Designing a minibinder against a response regulator receiver domain

A phenylalanine carried on a loop is the most distinctive residue of this site, which also takes in a helix rich in isoleucine and leucine and several charged side chains. The target is a response regulator receiver domain-containing protein from Sphingobacteriaceae, and the sequence shown may be just one domain of it.

Target sequence: MIKKILICDDDEGILDITGLLLESYGYQVTLEPDSSLLIPRIRSEKPDLLIIDIWMPILMGDEIVRILKKDEETAGIPVIMFSASRESKRIASEVGADDYIAKPFNIEDLTNKIRALE

The binder is a minibinder of 71 residues, with this starting sequence: WSYHPLEELRRRMRGAFAGNRPYVEERDRPFFEALQRATEEHRTADEAQRVLARLNEFMQVASAKWKARNQ

In silico complex, binder last:
């Protein structure tokens, strides 16, 4: 059962709003706007689900997901990827993400995808 | 919502509006401000959730337009 969600997106405004929305659906949400801090945060928080934007400065979401899926400690954590790119579905599939959602998304689509991974 | 009273939710929503305001185009400001007013008038958690959902969709587009224009 998914309860703890960690979201990484460098757009802090969107991150804040999305976090508030997911909390309103009963999830515990941790927000991480800095992709360079994400892997240590995942290891300490041990979330039930990761939501990661593909296009971020410093470390791209696809590179991070590749790292996570190769590490036995984190490979089992489901990953949904955000993207505004037309190639988002292909990229998500290539790195082993469990699902993908294109921006702009509505919250009902996101929560349906979360429930499908439970 | 059991952990976040409606007044605390309204306070956090005010912060979200303030943080996102700089990225809203002039022509879209009346819509943004209407959502902001709805935040001050919400009476139930369901109403607040609907305002947040609309703000979320609006800002995803507005932020992308701002970045494209200011790159």
């Amino acid at each position: 059962m998914i309860k703890k969600i960690l979201i990484c997106d460098d757009d802090e405004g969107i991150l804040d709003i999305t976090g508030l929305l997911l909390e309103s659906y009963g999830y515990q949400v941790t927000l991480e706007p800095d992709s360079s801090l994400l892997i240590p945060r995942i290891r300490s928080e041990k979330p039930d689900l990761l939501i990661i934007d593909i296009w971020m400065p410093i470390l791209m979401g696809d590179e991070i997901v590749r790292i996570l899926k190769k590490d036995e400690e984190t490979a089992g954590i489901p990953v949904i990827m955000f993207s505004a790119s037309r190639e988002s579905k292909r990229i998500a599939s290539e790195v082993g993400a469990d699902d993908y959602i294109a921006k702009p998304f509505n919250i009902e689509d996101l929560t349906n995808k979360i429930r499908a991974l439970e | 919502w059991s952990y976040h009273p409606l007044e605390e939710l309204r306070r956090r929503m005010r912060g979200a509006f303030a943080g996102n305001r700089p990225y809203v185009e002039e022509r879209d400001r009346p819509f943004f401000e209407a959502l902001q007013r709805a935040t001050e008038e919400h009476r139930t958690a369901d109403e607040a959730q609907r305002v947040l959902a609309r703000l979320n969709e609006f800002m995803q587009v507005a932020s992308a337009k701002w970045k494209a224009r200011n790159q």

Every structure and every effect on binding described here is a computational judgment of the interface, with nothing measured. Each candidate makes one mutation in the current lead, meaning the best design so far, and is compared with it.

Candidate 1. If the binder is given Ala53 to Trp, in its third helix, it is predicted to bind the target worse. The starting design has no reliably predicted placement on the target, and trading a methyl group for a bulky indole does not supply one. There are therefore no trustworthy contacts to explain the decline.

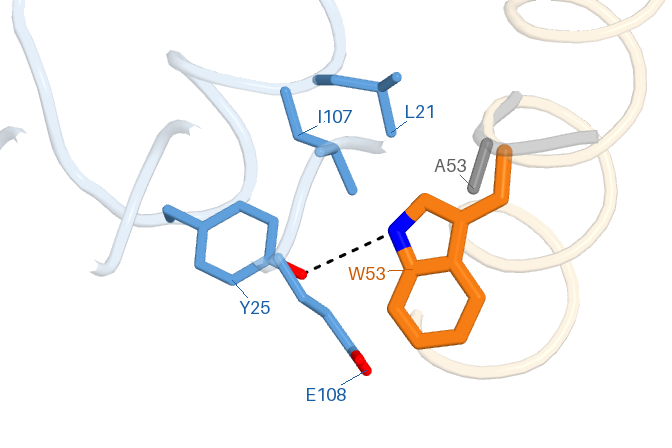
Ala53 to Trp, with the old side chain in gray, the new one in orange, and target Leu21, Tyr25, Ile107 and Glu108 in blue. Dashes in these pictures mark polar contacts in a single prediction; the text follows the consensus of the predictions, so the two can differ.

Candidate 2. In silico, the predicted affinity of the Leu52 to Asn variant declines relative to the current lead. Asparagine is more polar than leucine and less suited to a helix, so the binder's third helix may lose both nonpolar surface and stability. That is only an inference, since neither version docks convincingly.

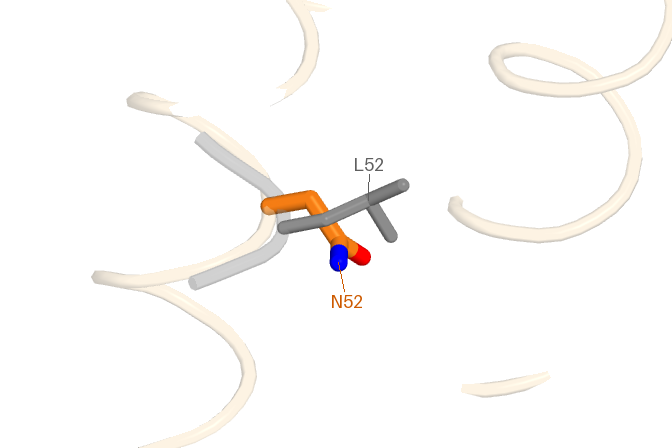
Leu52 to Asn, with the old binder laid onto the new pose and no target residue near enough to draw.

Candidate 3. Consider Leu55 to Arg, which is predicted to worsen binding. A hydrophobic residue of the third helix again gives way to a polar one, this time long and positively charged. The binder's position remains uncertain, so no particular contact can be blamed.

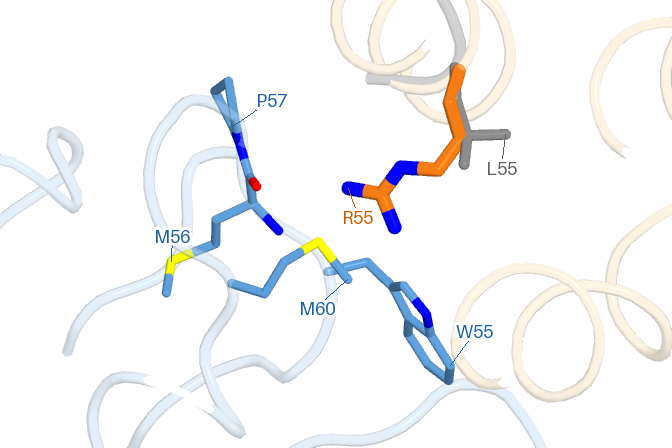
Leu55 to Arg near target Trp55, Met56, Pro57 and Met60, with the old binder overlaid on the new pose.

Candidate 4. Given Gln60 to Phe, the binder is expected to hold the target less well. This third-helix mutation replaces an amide that can donate and accept hydrogen bonds with a nonpolar ring. Neither complex is dependable enough to show a cause, but added hydrophobic surface evidently does not help just anywhere.

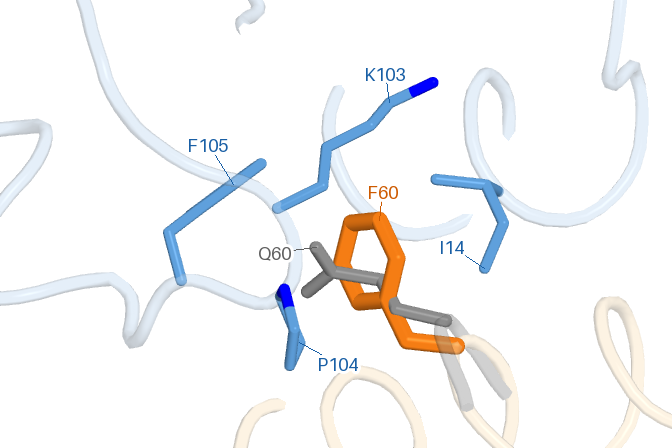
Gln60 to Phe, shown with target Ile14, Lys103, Pro104 and Phe105.

Candidate 5. For Trp1 to Gln, computed affinity falls below that of the current lead. The loop at the binder's amino terminus exchanges a large aromatic group for a flexible, polar one. With no settled binding arrangement before or after, the reason stays open.

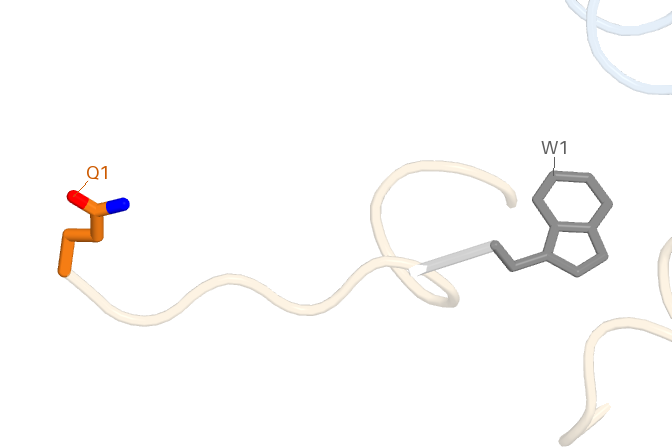
Trp1 to Gln, with the old binder superimposed on the new pose and no target residue within drawing range.

Candidate 6. Consider Asn20 to Tyr, which is expected to weaken binding. In the binder's first helix, a compact amide becomes a much larger phenol. Both can form hydrogen bonds, though at different reach, and the docking is too uncertain to tell whether that matters.

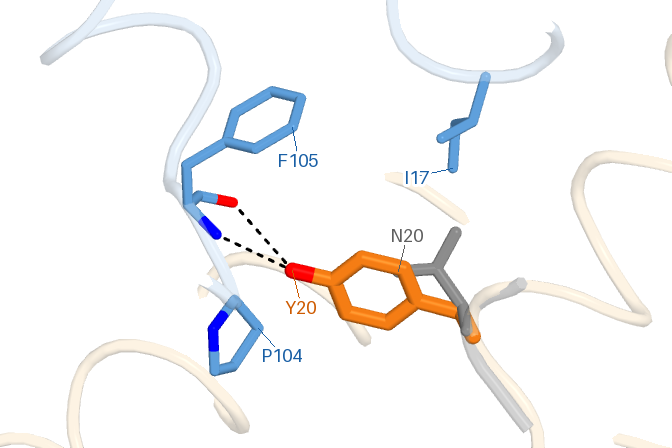
Asn20 to Tyr beside target Ile17, Pro104 and Phe105, with the old binder laid onto the new pose.

Candidate 7. If the binder receives Trp1 to His, it is predicted to bind worse. A smaller, more polar ring in the terminal loop still leaves the binder without a credible placement, so contacts offer no explanation. The starting design remains the current lead.

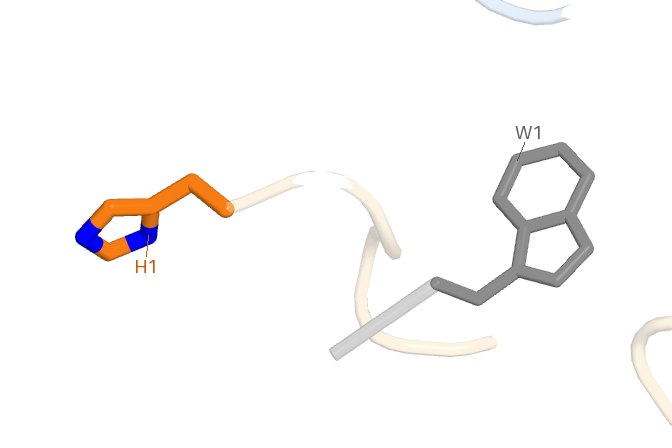
Trp1 to His, with the old binder overlaid on the new pose and no target residue close enough to appear.

Candidate 8. In silico, the Asn56 to Leu variant's predicted affinity improves greatly over the current lead. The binder now takes a well-defined position, in which Leu56 on its third helix nestles among target Ile14, Ile17, Leu21 and Phe105. All of these are nonpolar. An asparagine buried there would shed water without finding good hydrogen-bond partners, whereas leucine suits such surroundings and also favors a helix. This plausibly gives the interface an anchor, and the mutation is carried forward.

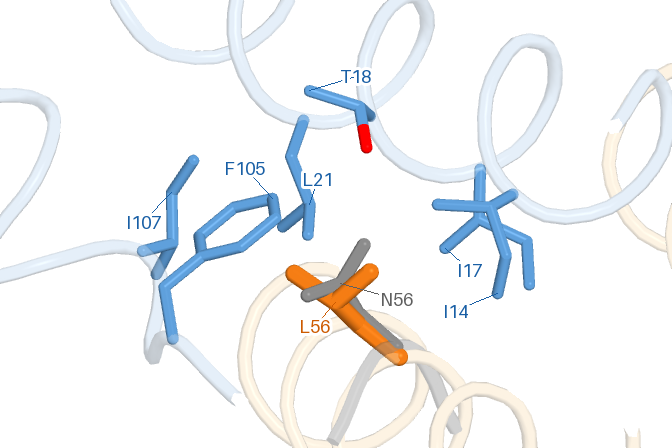
Asn56 to Leu among target Ile14, Ile17, Thr18, Leu21, Phe105 and Ile107.

Candidate 9. Consider Leu56 to Tyr, which worsens predicted binding. Tyrosine keeps contact with target Ile17, Leu21 and Phe105, but gives up Ile14 and reaches Thr18 and Ile107. Elsewhere, binder Gln60 also loses target Ile14, while binder Val61 meets target Pro104 and binder Lys67 meets target Asp11. The rigid ring and its hydroxyl probably fit this hydrophobic patch less comfortably and shift the helix. New contacts need not mean a better interface, and Leu56 stays.

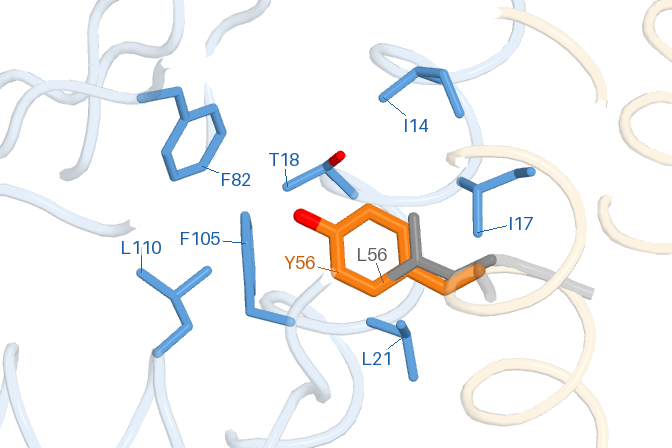
Leu56 to Tyr, with target residues including Ile14, Ile17, Thr18, Leu21 and Phe105.

Candidate 10. If the binder is given His4 to Ile, it is expected to bind the target better. Histidine, in the amino-terminal loop, has no lasting contact with the target, whereas isoleucine rests against target Glu23 and Ser24. The neighboring binder residue, Tyr3, now lies against target Ser24 and Tyr25 and forms a backbone-to-backbone hydrogen bond with Ser24. Isoleucine branches at its beta carbon and favors an extended backbone, which may hold the loop in the shape this bond requires. Ile4 joins the current lead.

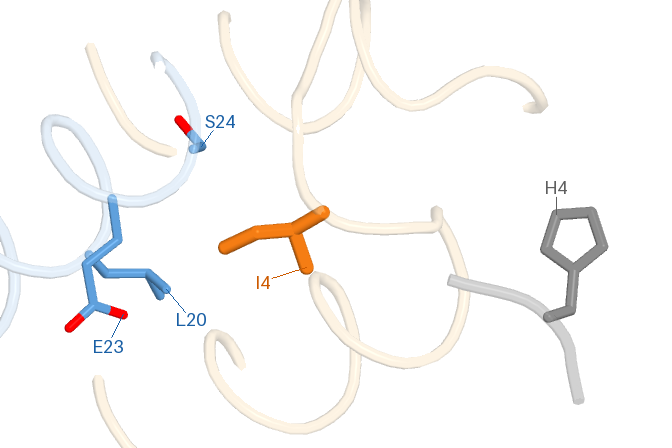
His4 to Ile near target Leu20, Glu23 and Ser24, with the old binder superimposed on the new pose.

Candidate 11. With Ala16 to His, modelled affinity drops far below that of the current lead. Alanine, in the first helix, only grazes target Asp16 and Ile17. Histidine presses against both, reaches target Gly13 and hydrogen bonds to Asp16. Binder Arg12 gains a salt bridge to that same aspartate, and binder Leu56 and Met59 pick up target Ile14 and Gly13, respectively. However, binder Tyr3 loses its backbone hydrogen bond and its contacts with target Ser24 and Tyr25. One reading is that the larger side chain tilts the binder and lifts the loop away, at a cost the gains cannot repay. Ala16 is retained.

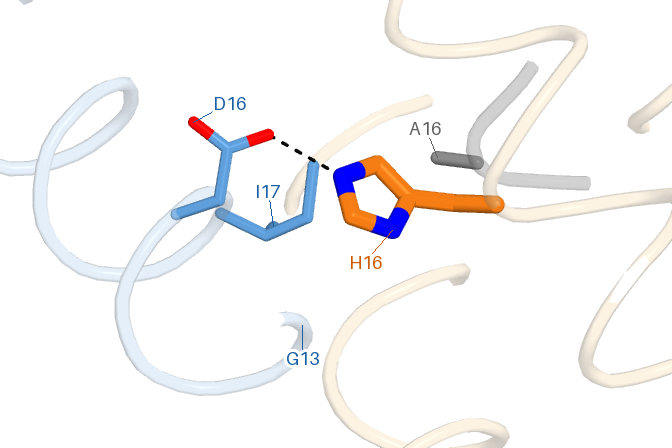
Ala16 to His beside target Gly13, Asp16 and Ile17, with the old binder laid onto the new pose.

Candidate 12. Consider Ile4 to Leu, which is predicted to make binding much worse. Leucine fails to maintain the contacts with target Glu23 and Ser24, and binder Tyr3 again parts from target Ser24 and Tyr25, backbone hydrogen bond included. The two side chains are isomers of similar hydrophobicity, so shape is the likely cause. Neither leucine nor histidine is beta-branched, and neither keeps this loop engaged. The current lead keeps Ile4.

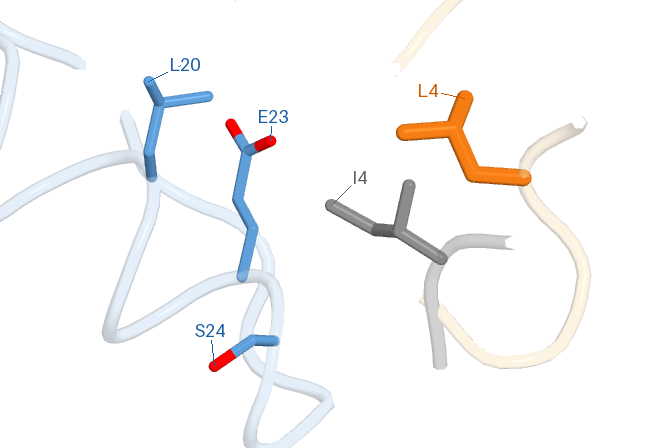
Ile4 to Leu, shown with target Leu20, Glu23 and Ser24.

Candidate 13. Given Trp1 to Gln, the current lead is predicted to bind the target better. Old and new residues alike merely brush target Ser24, so the contacts do not account for the gain. The same mutation was unfavorable in candidate 5, before Leu56 and Ile4 were present and while the binder had no clear placement. A mutation's predicted effect can thus depend on its background. Gln1 is carried forward.

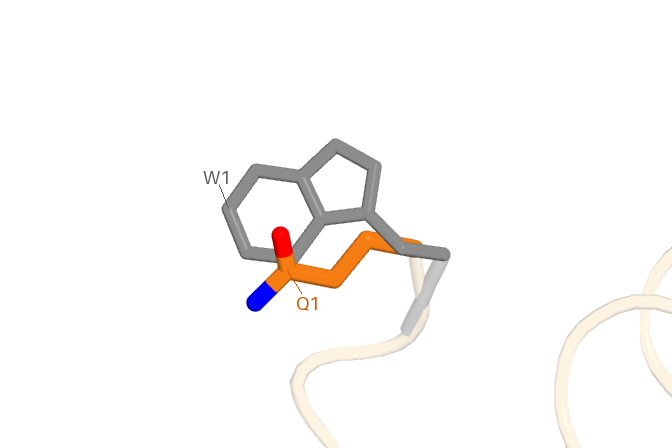
Trp1 to Gln, with no target residue near enough to draw.

Candidate 14. In silico, the His42 to Ala variant's predicted affinity improves over the current lead. Position 42 lies in a binder loop and has no persistent contact with the target in either form. The only contact change is that binder Ala53 no longer touches target Leu21, which hardly explains an improvement. An effect on the binder's own fold is possible but unproven. Ala42 enters the current lead.

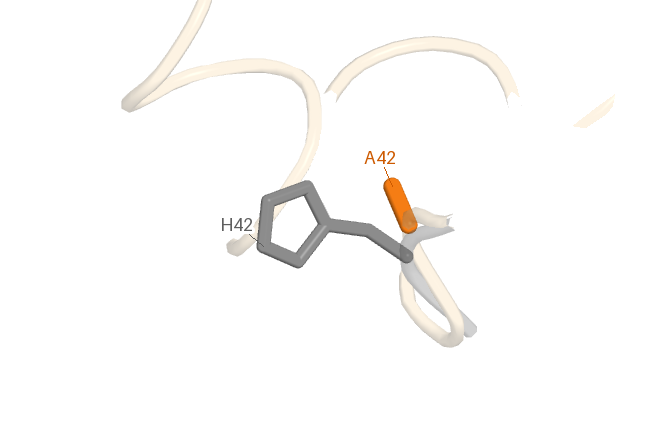
His42 to Ala, with no target residue within drawing range.

Candidate 15. Consider Tyr3 to Phe, which is expected to leave binding about the same. Phenylalanine preserves the loop's contacts with target Ser24, Tyr25 and Gly26, along with the hydrogen bond to Ser24. That bond joins two backbones and makes no use of the tyrosine hydroxyl, which appears dispensable. With no clear advantage to the change, Tyr3 stays.

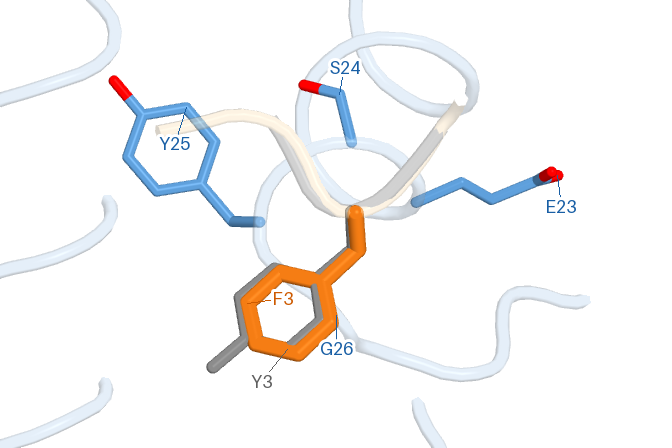
Tyr3 to Phe alongside target Glu23, Ser24, Tyr25 and Gly26.

Candidate 16. If the binder is given Leu56 to Met, it is predicted to bind about as well as before. In the current lead, Leu56 sits against target Ile17, Leu21, Phe105 and Ile107, and methionine keeps these while adding Thr18 and Asn106. Binder Ala53 and Val61 gain target Leu21 and Pro104, respectively, but binder Leu52 loses target Ile17 and binder Gln60 loses target Ile14. The changes seem to balance. A flexible, nonpolar chain can presumably adapt to this patch more readily than tyrosine can. Leu56 is kept.

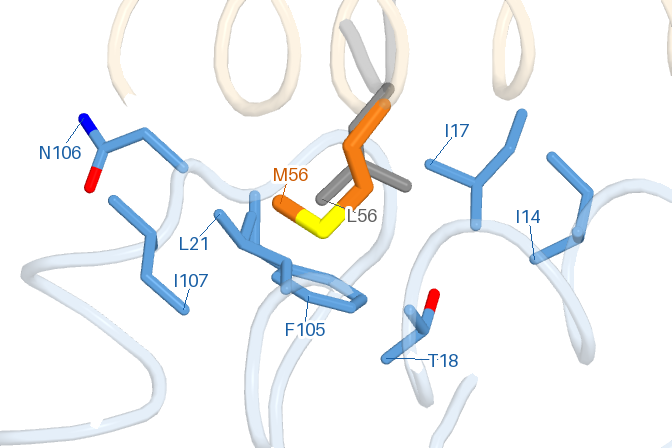
Leu56 to Met among target Ile14, Ile17, Thr18, Leu21, Phe105, Asn106 and Ile107.

Candidate 17. For Leu9 to Val, computed affinity declines relative to the current lead. Leucine extends from the first helix to lie against target Leu20, which the shorter valine scarcely reaches. Binder Gln49 gains a hydrogen bond to target Tyr25, apparently too little compensation. Looser hydrophobic packing is the likely cause, perhaps together with valine's weaker preference for helices, and Leu9 remains.

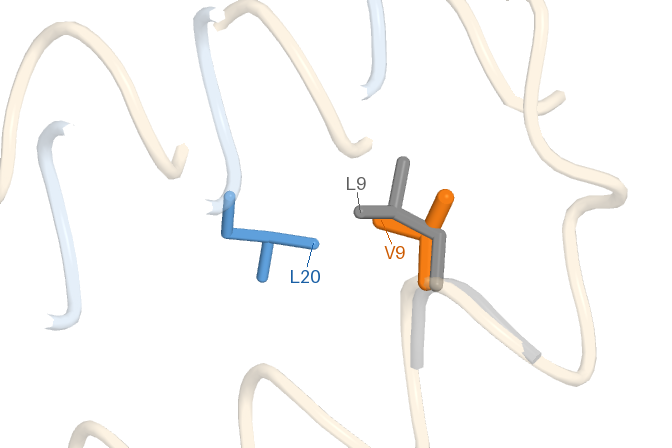
Leu9 to Val, shown with target Leu20.

The best design overall is candidate 14, which combines Trp1 to Gln, His4 to Ile, His42 to Ala and Asn56 to Leu. It is predicted to bind far better than the starting design, and its interface is modelled with confidence.

Final sequence: QSYIPLEELRRRMRGAFAGNRPYVEERDRPFFEALQRATEEARTADEAQRVLARLLEFMQVASAKWKARNQ

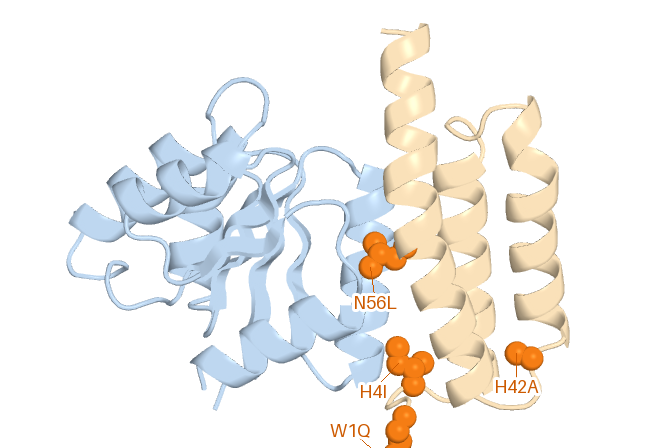
The whole final complex, with the target in pale blue, the binder in pale orange and the side chains that differ from the start as orange spheres.

The predictions favor, above all, a hydrophobic face on the binder's third helix. Position 56 calls for leucine or methionine to meet target Ile17, Leu21, Phe105 and Ile107, while binder Leu52, Leu55 and Met59 also gather around target Ile17. Polar residues border this core in the model. Binder Gln49 hydrogen bonds to target Ser24, and binder Asn20 and Gln60 to the backbones of target Gly13 and Phe105, respectively. Salt bridges join binder Arg12 to target Glu23 and binder Lys67 to target Asp11, although no candidate isolates the value of these polar links.

The predictions also favor an amino-terminal loop held against target Ser24, with isoleucine at binder position 4 and either tyrosine or phenylalanine at position 3. In the first helix, they prefer the reach of leucine at position 9 and the small size of alanine at position 16. Binder Gln1 and Ala42 are favored for reasons the contacts do not reveal. The choices to avoid are asparagine or tyrosine at position 56, histidine or leucine at position 4, valine at position 9 and histidine at position 16, where extra local contacts come with the loss of the loop's modelled hold on the target.